The site on this DUF433 domain-containing protein from Chloroflexota poses a mixed chemical problem: leucines and aromatic rings lie among charged and polar side chains, spread over helices and a long C-terminal loop. A binder has to cover the greasy patches without stranding the polar groups beside them. Every structure and binding outcome here is computed, not measured.

Target sequence: MIEKATRMSEVTVLSIDTIVSDPKIRSGRPIIAGTTLMVQDVAAHHIYRKYTPEELAAQLQLSLAQVFAALAYYYDHKDEIDAQIEENDRLIREAKEKGFGQRHPPVLR

Starting design, a three-helix minibinder of 79 residues: SEEEEKIKEKMIKYADFLFDILVSDSKDPPPETLLEAYKLLDSKLDELISKLPNPEEYKEYKDEILKDFLEFYKELKEQ

Computed backbone of the complex, before any changes:
Amino acid sequence: MIEKATRMSEVTVLSIDTIVSDPKIRSGRPIIAGTTLMVQDVAAHHIYRKYTPEELAAQLQLSLAQVFAALAYYYDHKDEIDAQIEENDRLIREAKEKGFGQRHPPVLR
Amino acid sequence: SEEEEKIKEKMIKYADFLFDILVSDSKDPPPETLLEAYKLLDSKLDELISKLPNPEEYKEYKDEILKDFLEFYKELKEQ
Repeated sequence: MIEKATRMSEVTVLSIDTIVSDPKIRSGRPIIAGTTLMVQDVAAHHIYRKYTPEELAAQLQLSLAQVFAALAYYYDHKDEIDAQIEENDRLIREAKEKGFGQRHPPVLR
Repeated sequence: SEEEEKIKEKMIKYADFLFDILVSDSKDPPPETLLEAYKLLDSKLDELISKLPNPEEYKEYKDEILKDFLEFYKELKEQ
């Protein structure tokens, strides 16, 4: 029996289960439970595109609790997630260069 | 009209926003990620069109945006 473990604490740990990892979704990157929306997407748009938490909730049909949970997780794992955001910048740029404006009349742009 | 042009701009901007999210982790996002984004896009485009005096005039424009979204996804998967 471990003698140090036992006493003194009356703290009840309360948990939030809003951020999950599922190896079948987004290669196991942190997502909002029940969606395929990644923490890195919420964080990248809040930090670099200046979307407010309220705008992200409306645009992605999320609760504010879901958005703030994603941002809290981001700040607690900032270095890892920033690296992921940077890694994917070229994918976004390449998709856009091939993307919406090059295949259709300008009126759709 | 100014209101019409503003709404059309929002429609394109929202599609671009969702496309960024769709491809943010890989060029080969799984089909359920595409379906989720497509549902959000379809719903938001209807909302934006409903703010215009003659929403039925913009149904073809909406359908072209949805088509472009799906075509970009298909082209991304073929790379």

Each round makes replacements in the baseline, the best design so far.

Round 1 tries S24E and F69Y, a probable impairment of binding. Binder Ser24 in helix 1 hydrogen-bonds to target Asp41, which a glutamate might repel, while binder Phe69 in helix 3 has no regular partner. The variant cannot be placed reliably, so its contacts are unknown.

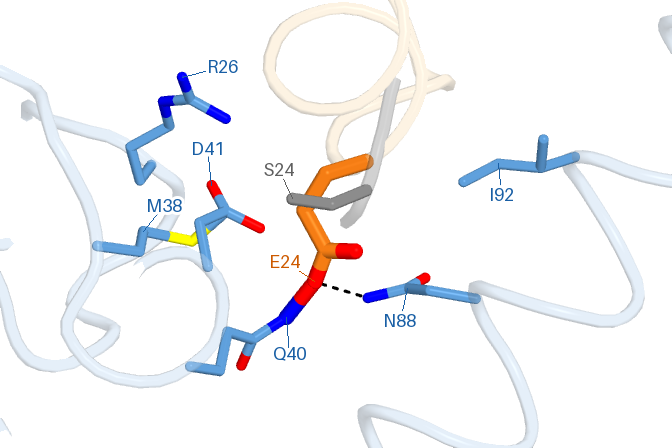
S24E near target Gln40, Asp41 and Asn88, with the old side chain gray, the new one orange and target residues blue. In every panel, a dashed line is a polar contact in that particular model; the text counts only contacts that most of the models share.

With K27E, L40E and D68P in round 2, predicted engagement is far worse than the baseline's. Binder Leu40 in helix 2 rests against target Gln61, and binder Asp68 in helix 3 against target His104; the binder's loop residue Lys27 has no stable contact. No dependable pose emerges, but proline could distort helix 3.

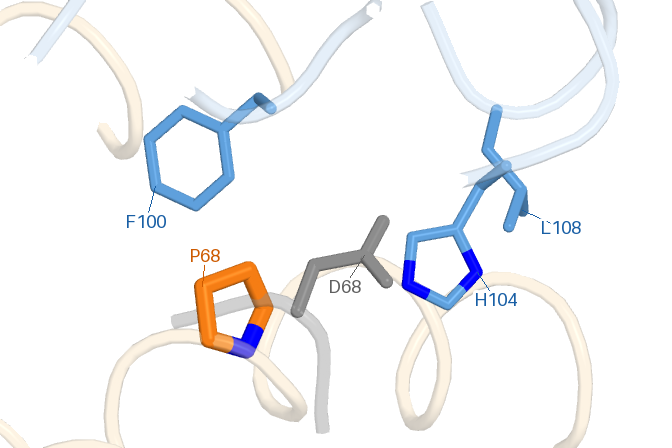
D68P, overlaid on the earlier design's pose, near target Phe100, His104 and Leu108.

In round 3, the D20N, L22M and E36M variant's engagement likely fades, and its placement is uncertain. Binder Asp20 forms salt bridges with target Arg49 and Lys96, and binder Leu22 grazes target Arg26. Binder Glu36 in helix 2 hydrogen-bonds to the side chain and backbone of target Thr36, a role methionine is ill suited to fill.

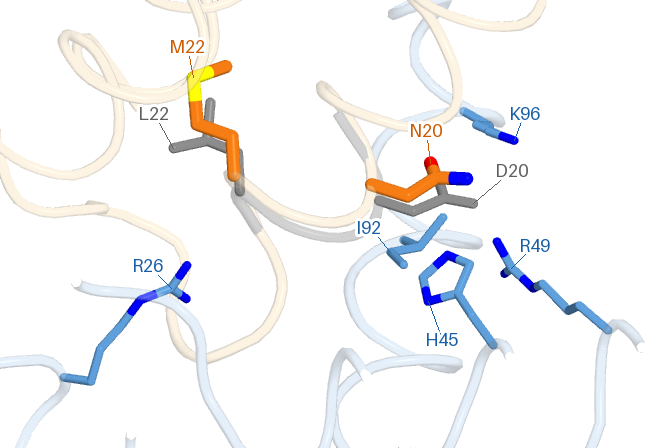
D20N and L22M near target Arg26, Arg49 and Lys96.

Round 4, L18V with L40Q, is predicted to reduce affinity sharply. Binder Leu18 only brushes target Leu60, next to the target's Gln61. Shortening one leucine and making the other polar may thin the nonpolar cover here, though there is no trustworthy pose to check.

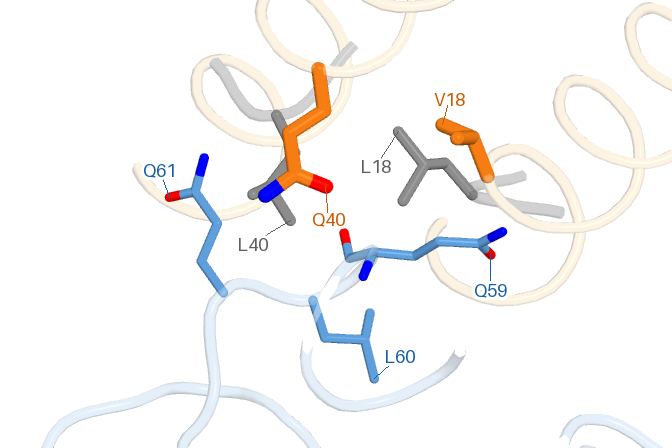
L40Q and L18V near target Gln59, Leu60 and Gln61.

In round 5, L40D, E64Y and D68W presumably make the binder far inferior to the baseline, with no clear placement. Binder Glu64 has no regular contact to lose. An acid facing target Gln61 or a bulky indole beside target His104 could each be responsible.

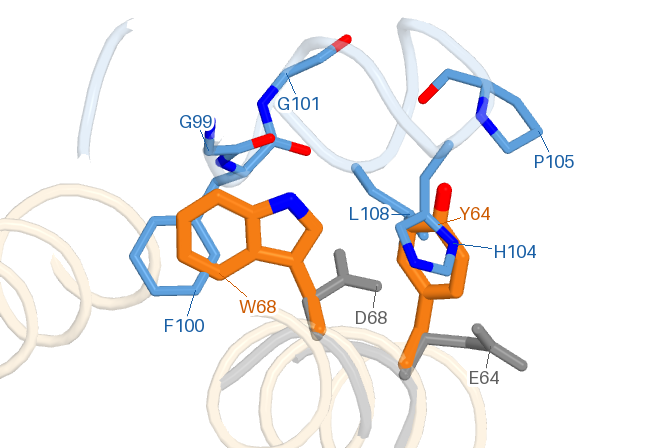
E64Y and D68W, overlaid on the earlier design's pose, near target Phe100, His104 and Pro105.

Round 6 brings Y14R, S24G and L35E, a probable setback for binding. Binder Tyr14 in helix 1 lies against target Gln59 and hydrogen-bonds to its backbone, whereas binder Leu35 lacks a steady partner. The new pose is unresolved, but glycine has no hydroxyl to offer target Asp41.

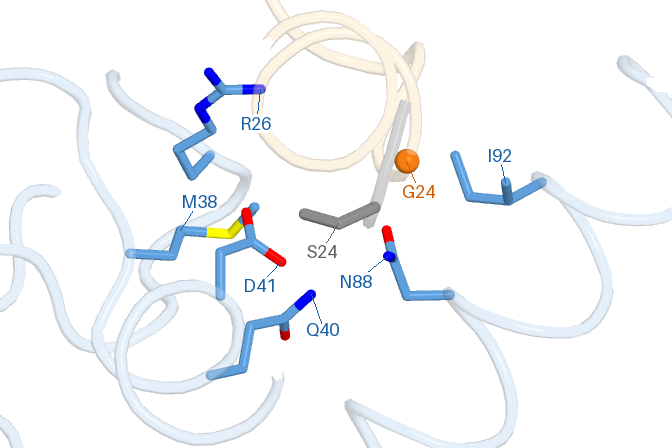
S24G near target Gln40, Asp41 and Asn88.

With F17W and S43N in round 7, modelled engagement is worse than the baseline's. Binder Phe17 in helix 1 nestles among target His45, Tyr51, Leu56, Gln59 and Leu60, while binder Ser43 skims target Gln61. The larger ring may suit this pocket less well, although its position is uncertain.

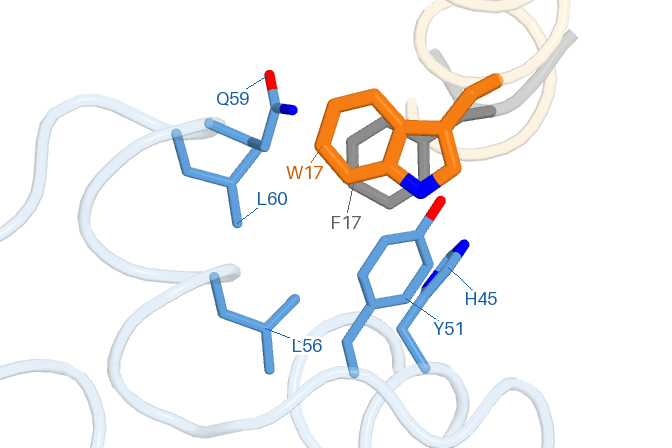
F17W among target His45, Tyr51, Leu56, Gln59 and Leu60.

In round 8, the F17M, E36R and F69L variant's engagement likely weakens. The binder gives up its aromatic ring in that pocket and reverses the charge facing target Thr36. Either could hurt, and no reliable pose helps to separate them.

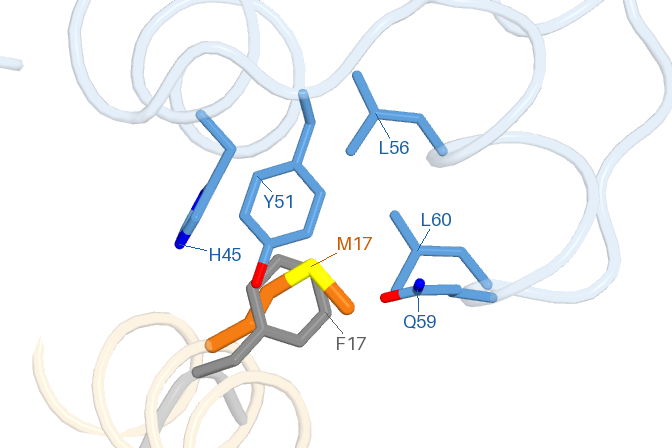
F17M among target His45, Tyr51, Leu56, Gln59 and Leu60.

Round 9, combining E36D, L40P and E75Q, is predicted to lower affinity greatly. Aspartate may fall short of target Thr36, and proline may kink binder helix 2; binder Glu75 has no consistent contact in this baseline. The variant's own contacts are undetermined.

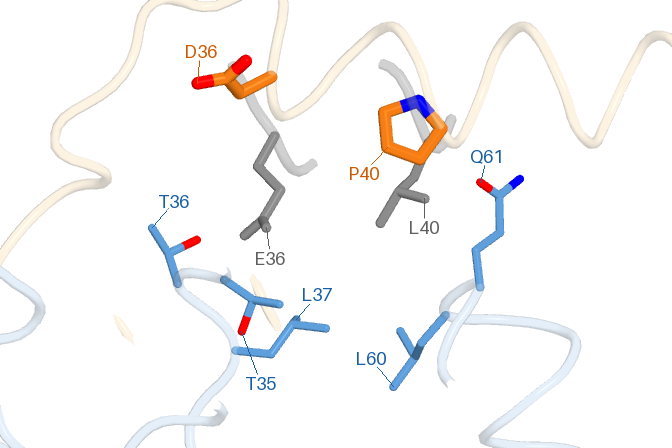
E36D and L40P near target Thr35, Thr36 and Gln61.

In round 10, D25E, S26D and D68S are expected to leave the binder inferior to the baseline. Binder Asp25 sits against target Arg26, Arg29 and Met38, forming a salt bridge with the first, and binder Ser26 grazes target Leu91. Keeping the charge at binder position 25 may not preserve that geometry, but the pose is too doubtful to tell.

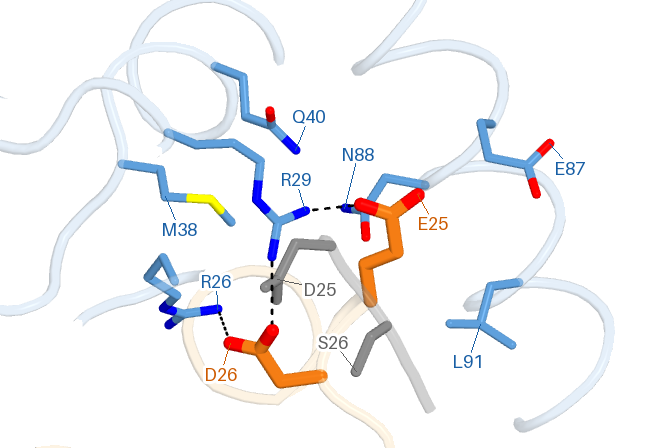
D25E and S26D near target Arg26, Arg29, Glu87 and Leu91.

Round 11 pairs D20S with D68N, a probable improvement in binding. Binder Ser20 gives up the salt bridges to target Arg49 and Lys96 and only lightly meets target His45, Asn88 and Ile92. Binder Asn68 hydrogen-bonds to the backbone of target Arg103, where aspartate leaned on target His104. Binder Glu5, Lys8 and Glu9 also gain contact with target Val107.

An amide can donate a hydrogen bond where a carboxylate cannot, which may help hold the target's C-terminal loop, though neither replacement is tested alone. Both enter the new baseline.

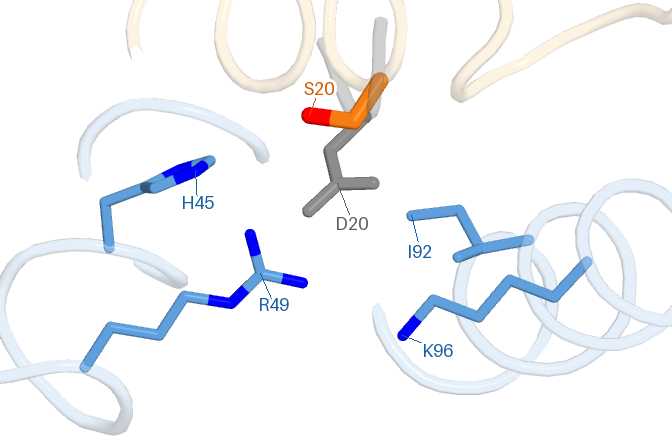
D20S near target His45, Arg49, Ile92 and Lys96.

With F17M, V23A and K67E in round 12, predicted engagement falls below the new baseline's. Binder Met17 keeps the ring's neighbours, binder Ala23 meets target Ile92, and binder Glu67 reaches target His104. Despite these and other gains, binder Glu5 loses target Val107 and Leu108, and binder Lys8 loses its hydrogen bond to the target's Val107 backbone. A looser hold on the loop may outweigh the additions.

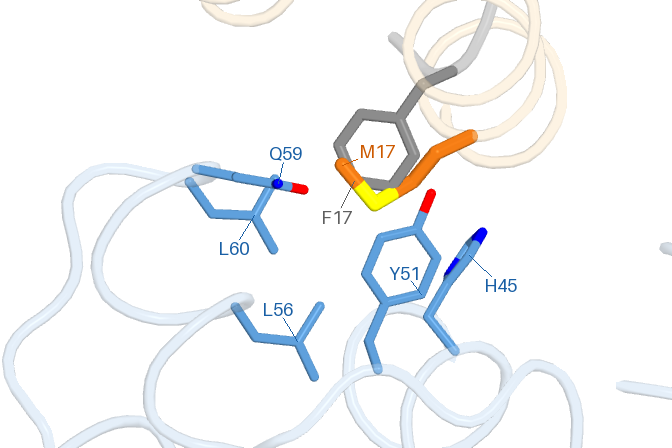
F17M beside target His45, Tyr51, Gln59 and Leu60.

In round 13, the S24G, L40I and E75D variant's engagement likely fades severely, leaving no credible pose. In this baseline, binder Glu75 lies against target Phe100 and forms a salt bridge with target Arg103, which a shorter acid may miss. The binder also loses the Ser24 hydroxyl and changes shape opposite target Gln61.

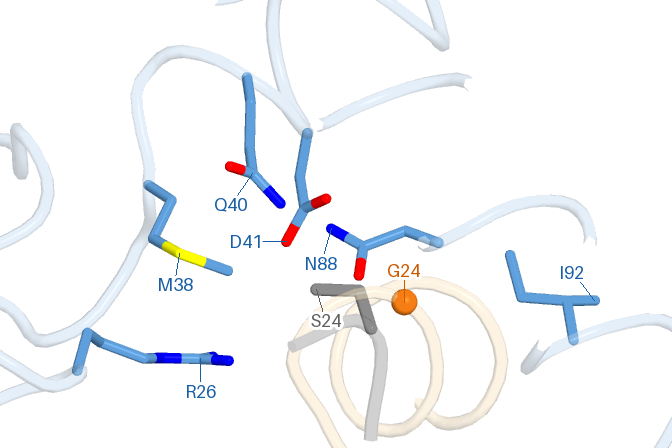
S24G beside target Met38, Asp41 and Asn88.

Round 14, with I12E, Y14Q and E75D, is predicted to cut affinity steeply. Binder Ile12, which touches target His104, becomes charged, the ring against target Gln59 disappears, and the acid facing target Arg103 again shortens. With placement uncertain, the cause stays open.

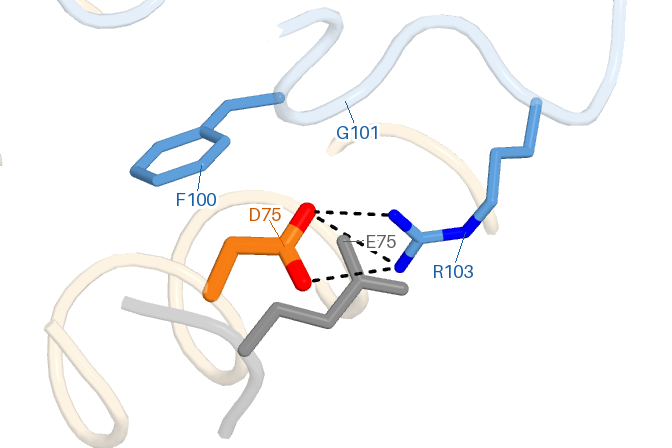
E75D near target Phe100, Gly101 and Arg103.

In round 15, Y14F and S24G presumably make the binder far inferior to the baseline. Each removes a hydroxyl from a residue that hydrogen-bonds to the target, at the Gln59 backbone and Asp41 respectively. No convincing pose remains, suggesting that at least one bond matters, although glycine could also loosen helix 1.

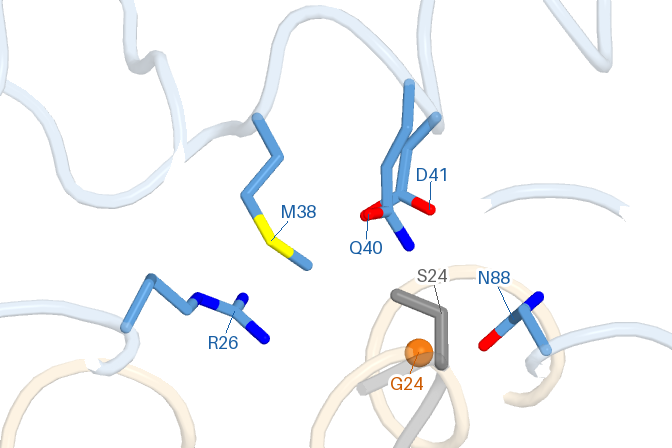
S24G near target Arg26, Asp41 and Asn88.

Round 16 introduces F19M, A37L and E71D, a probable large improvement in binding. Binder Phe19 has no steady partner in this baseline, whereas the flexible Met19 settles against target Gly101. Binder Leu37 just reaches the target's own Leu37, and binder position 71 stays without a regular contact.

Elsewhere, binder Phe17 gains target Leu56, binder Val23 gains target Leu91, and binder Ser20 makes a backbone hydrogen bond to target Asn88. Losses include binder Leu22's backbone bond to target Arg26. These shifts do not clearly explain so large a gain, and all three replacements are carried forward together.

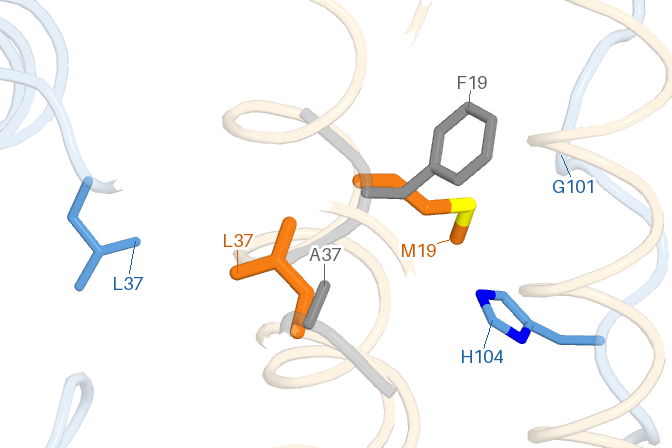
F19M and A37L near target Leu37, Gly101 and His104.

With E5V and F17W in round 17, computed engagement is worse than the updated baseline's. Binder Trp17 keeps the pocket contacts and adds a hydrogen bond to target His45, while binder Val5 retains target Val107 but loses Leu108. Binder Lys44 gains a bond to target Gln59, yet binder Met19 and Ser26 leave target Gly101 and Leu91. Local gains may come at the expense of the wider fit.

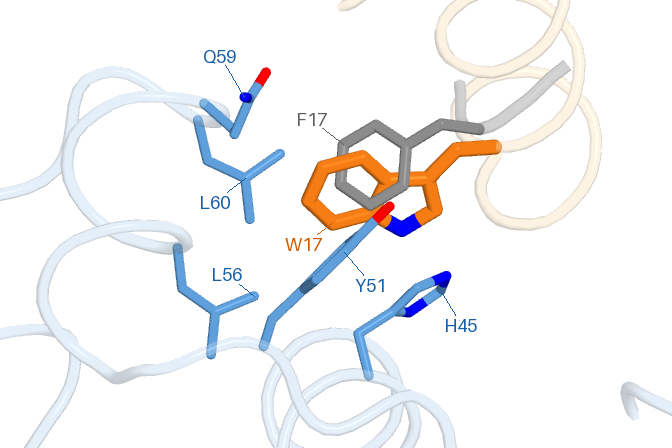
F17W beside target His45, Tyr51, Leu56 and Leu60.

The best design comes from round 16. It carries F19M, D20S, A37L, D68N and E71D, has a confidently modelled interface, and is predicted to bind far better than the start.

Final sequence: SEEEEKIKEKMIKYADFLMSILVSDSKDPPPETLLELYKLLDSKLDELISKLPNPEEYKEYKDEILKNFLDFYKELKEQ

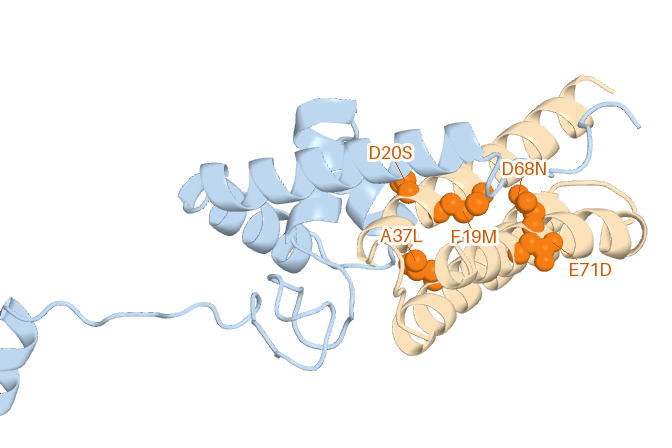
The final complex, with the target pale blue, the binder pale orange and side chains that differ from the start as orange spheres.

Every round changes several residues, so individual preferences are inferences. On binder helix 1, the predictions favor phenylalanine at 17 for the pocket around target Tyr51 and Leu60, tyrosine at 14 for target Gln59, and methionine at 19 against target Gly101. They also favor small serines at binder positions 20 and 24, both finally bonded to target Asn88, and aspartate at 25 for target Arg26 and Arg29.

On binder helix 2, they favor glutamate at 36 for target Thr36 and leucine at 40 against target Leu60 and Gln61. The target's C-terminal loop is held by binder helix 3, with an amide at 68, aromatic rings at 61 and 72 and a full-length glutamate at 75, helped by binder Glu5 and Lys8.

The predictions argue against prolines within the binder's helices, glycine or glutamate at 24, and methionine or tryptophan at 17. They also discourage replacing binder Leu40, since every variant that does so is predicted to bind far worse.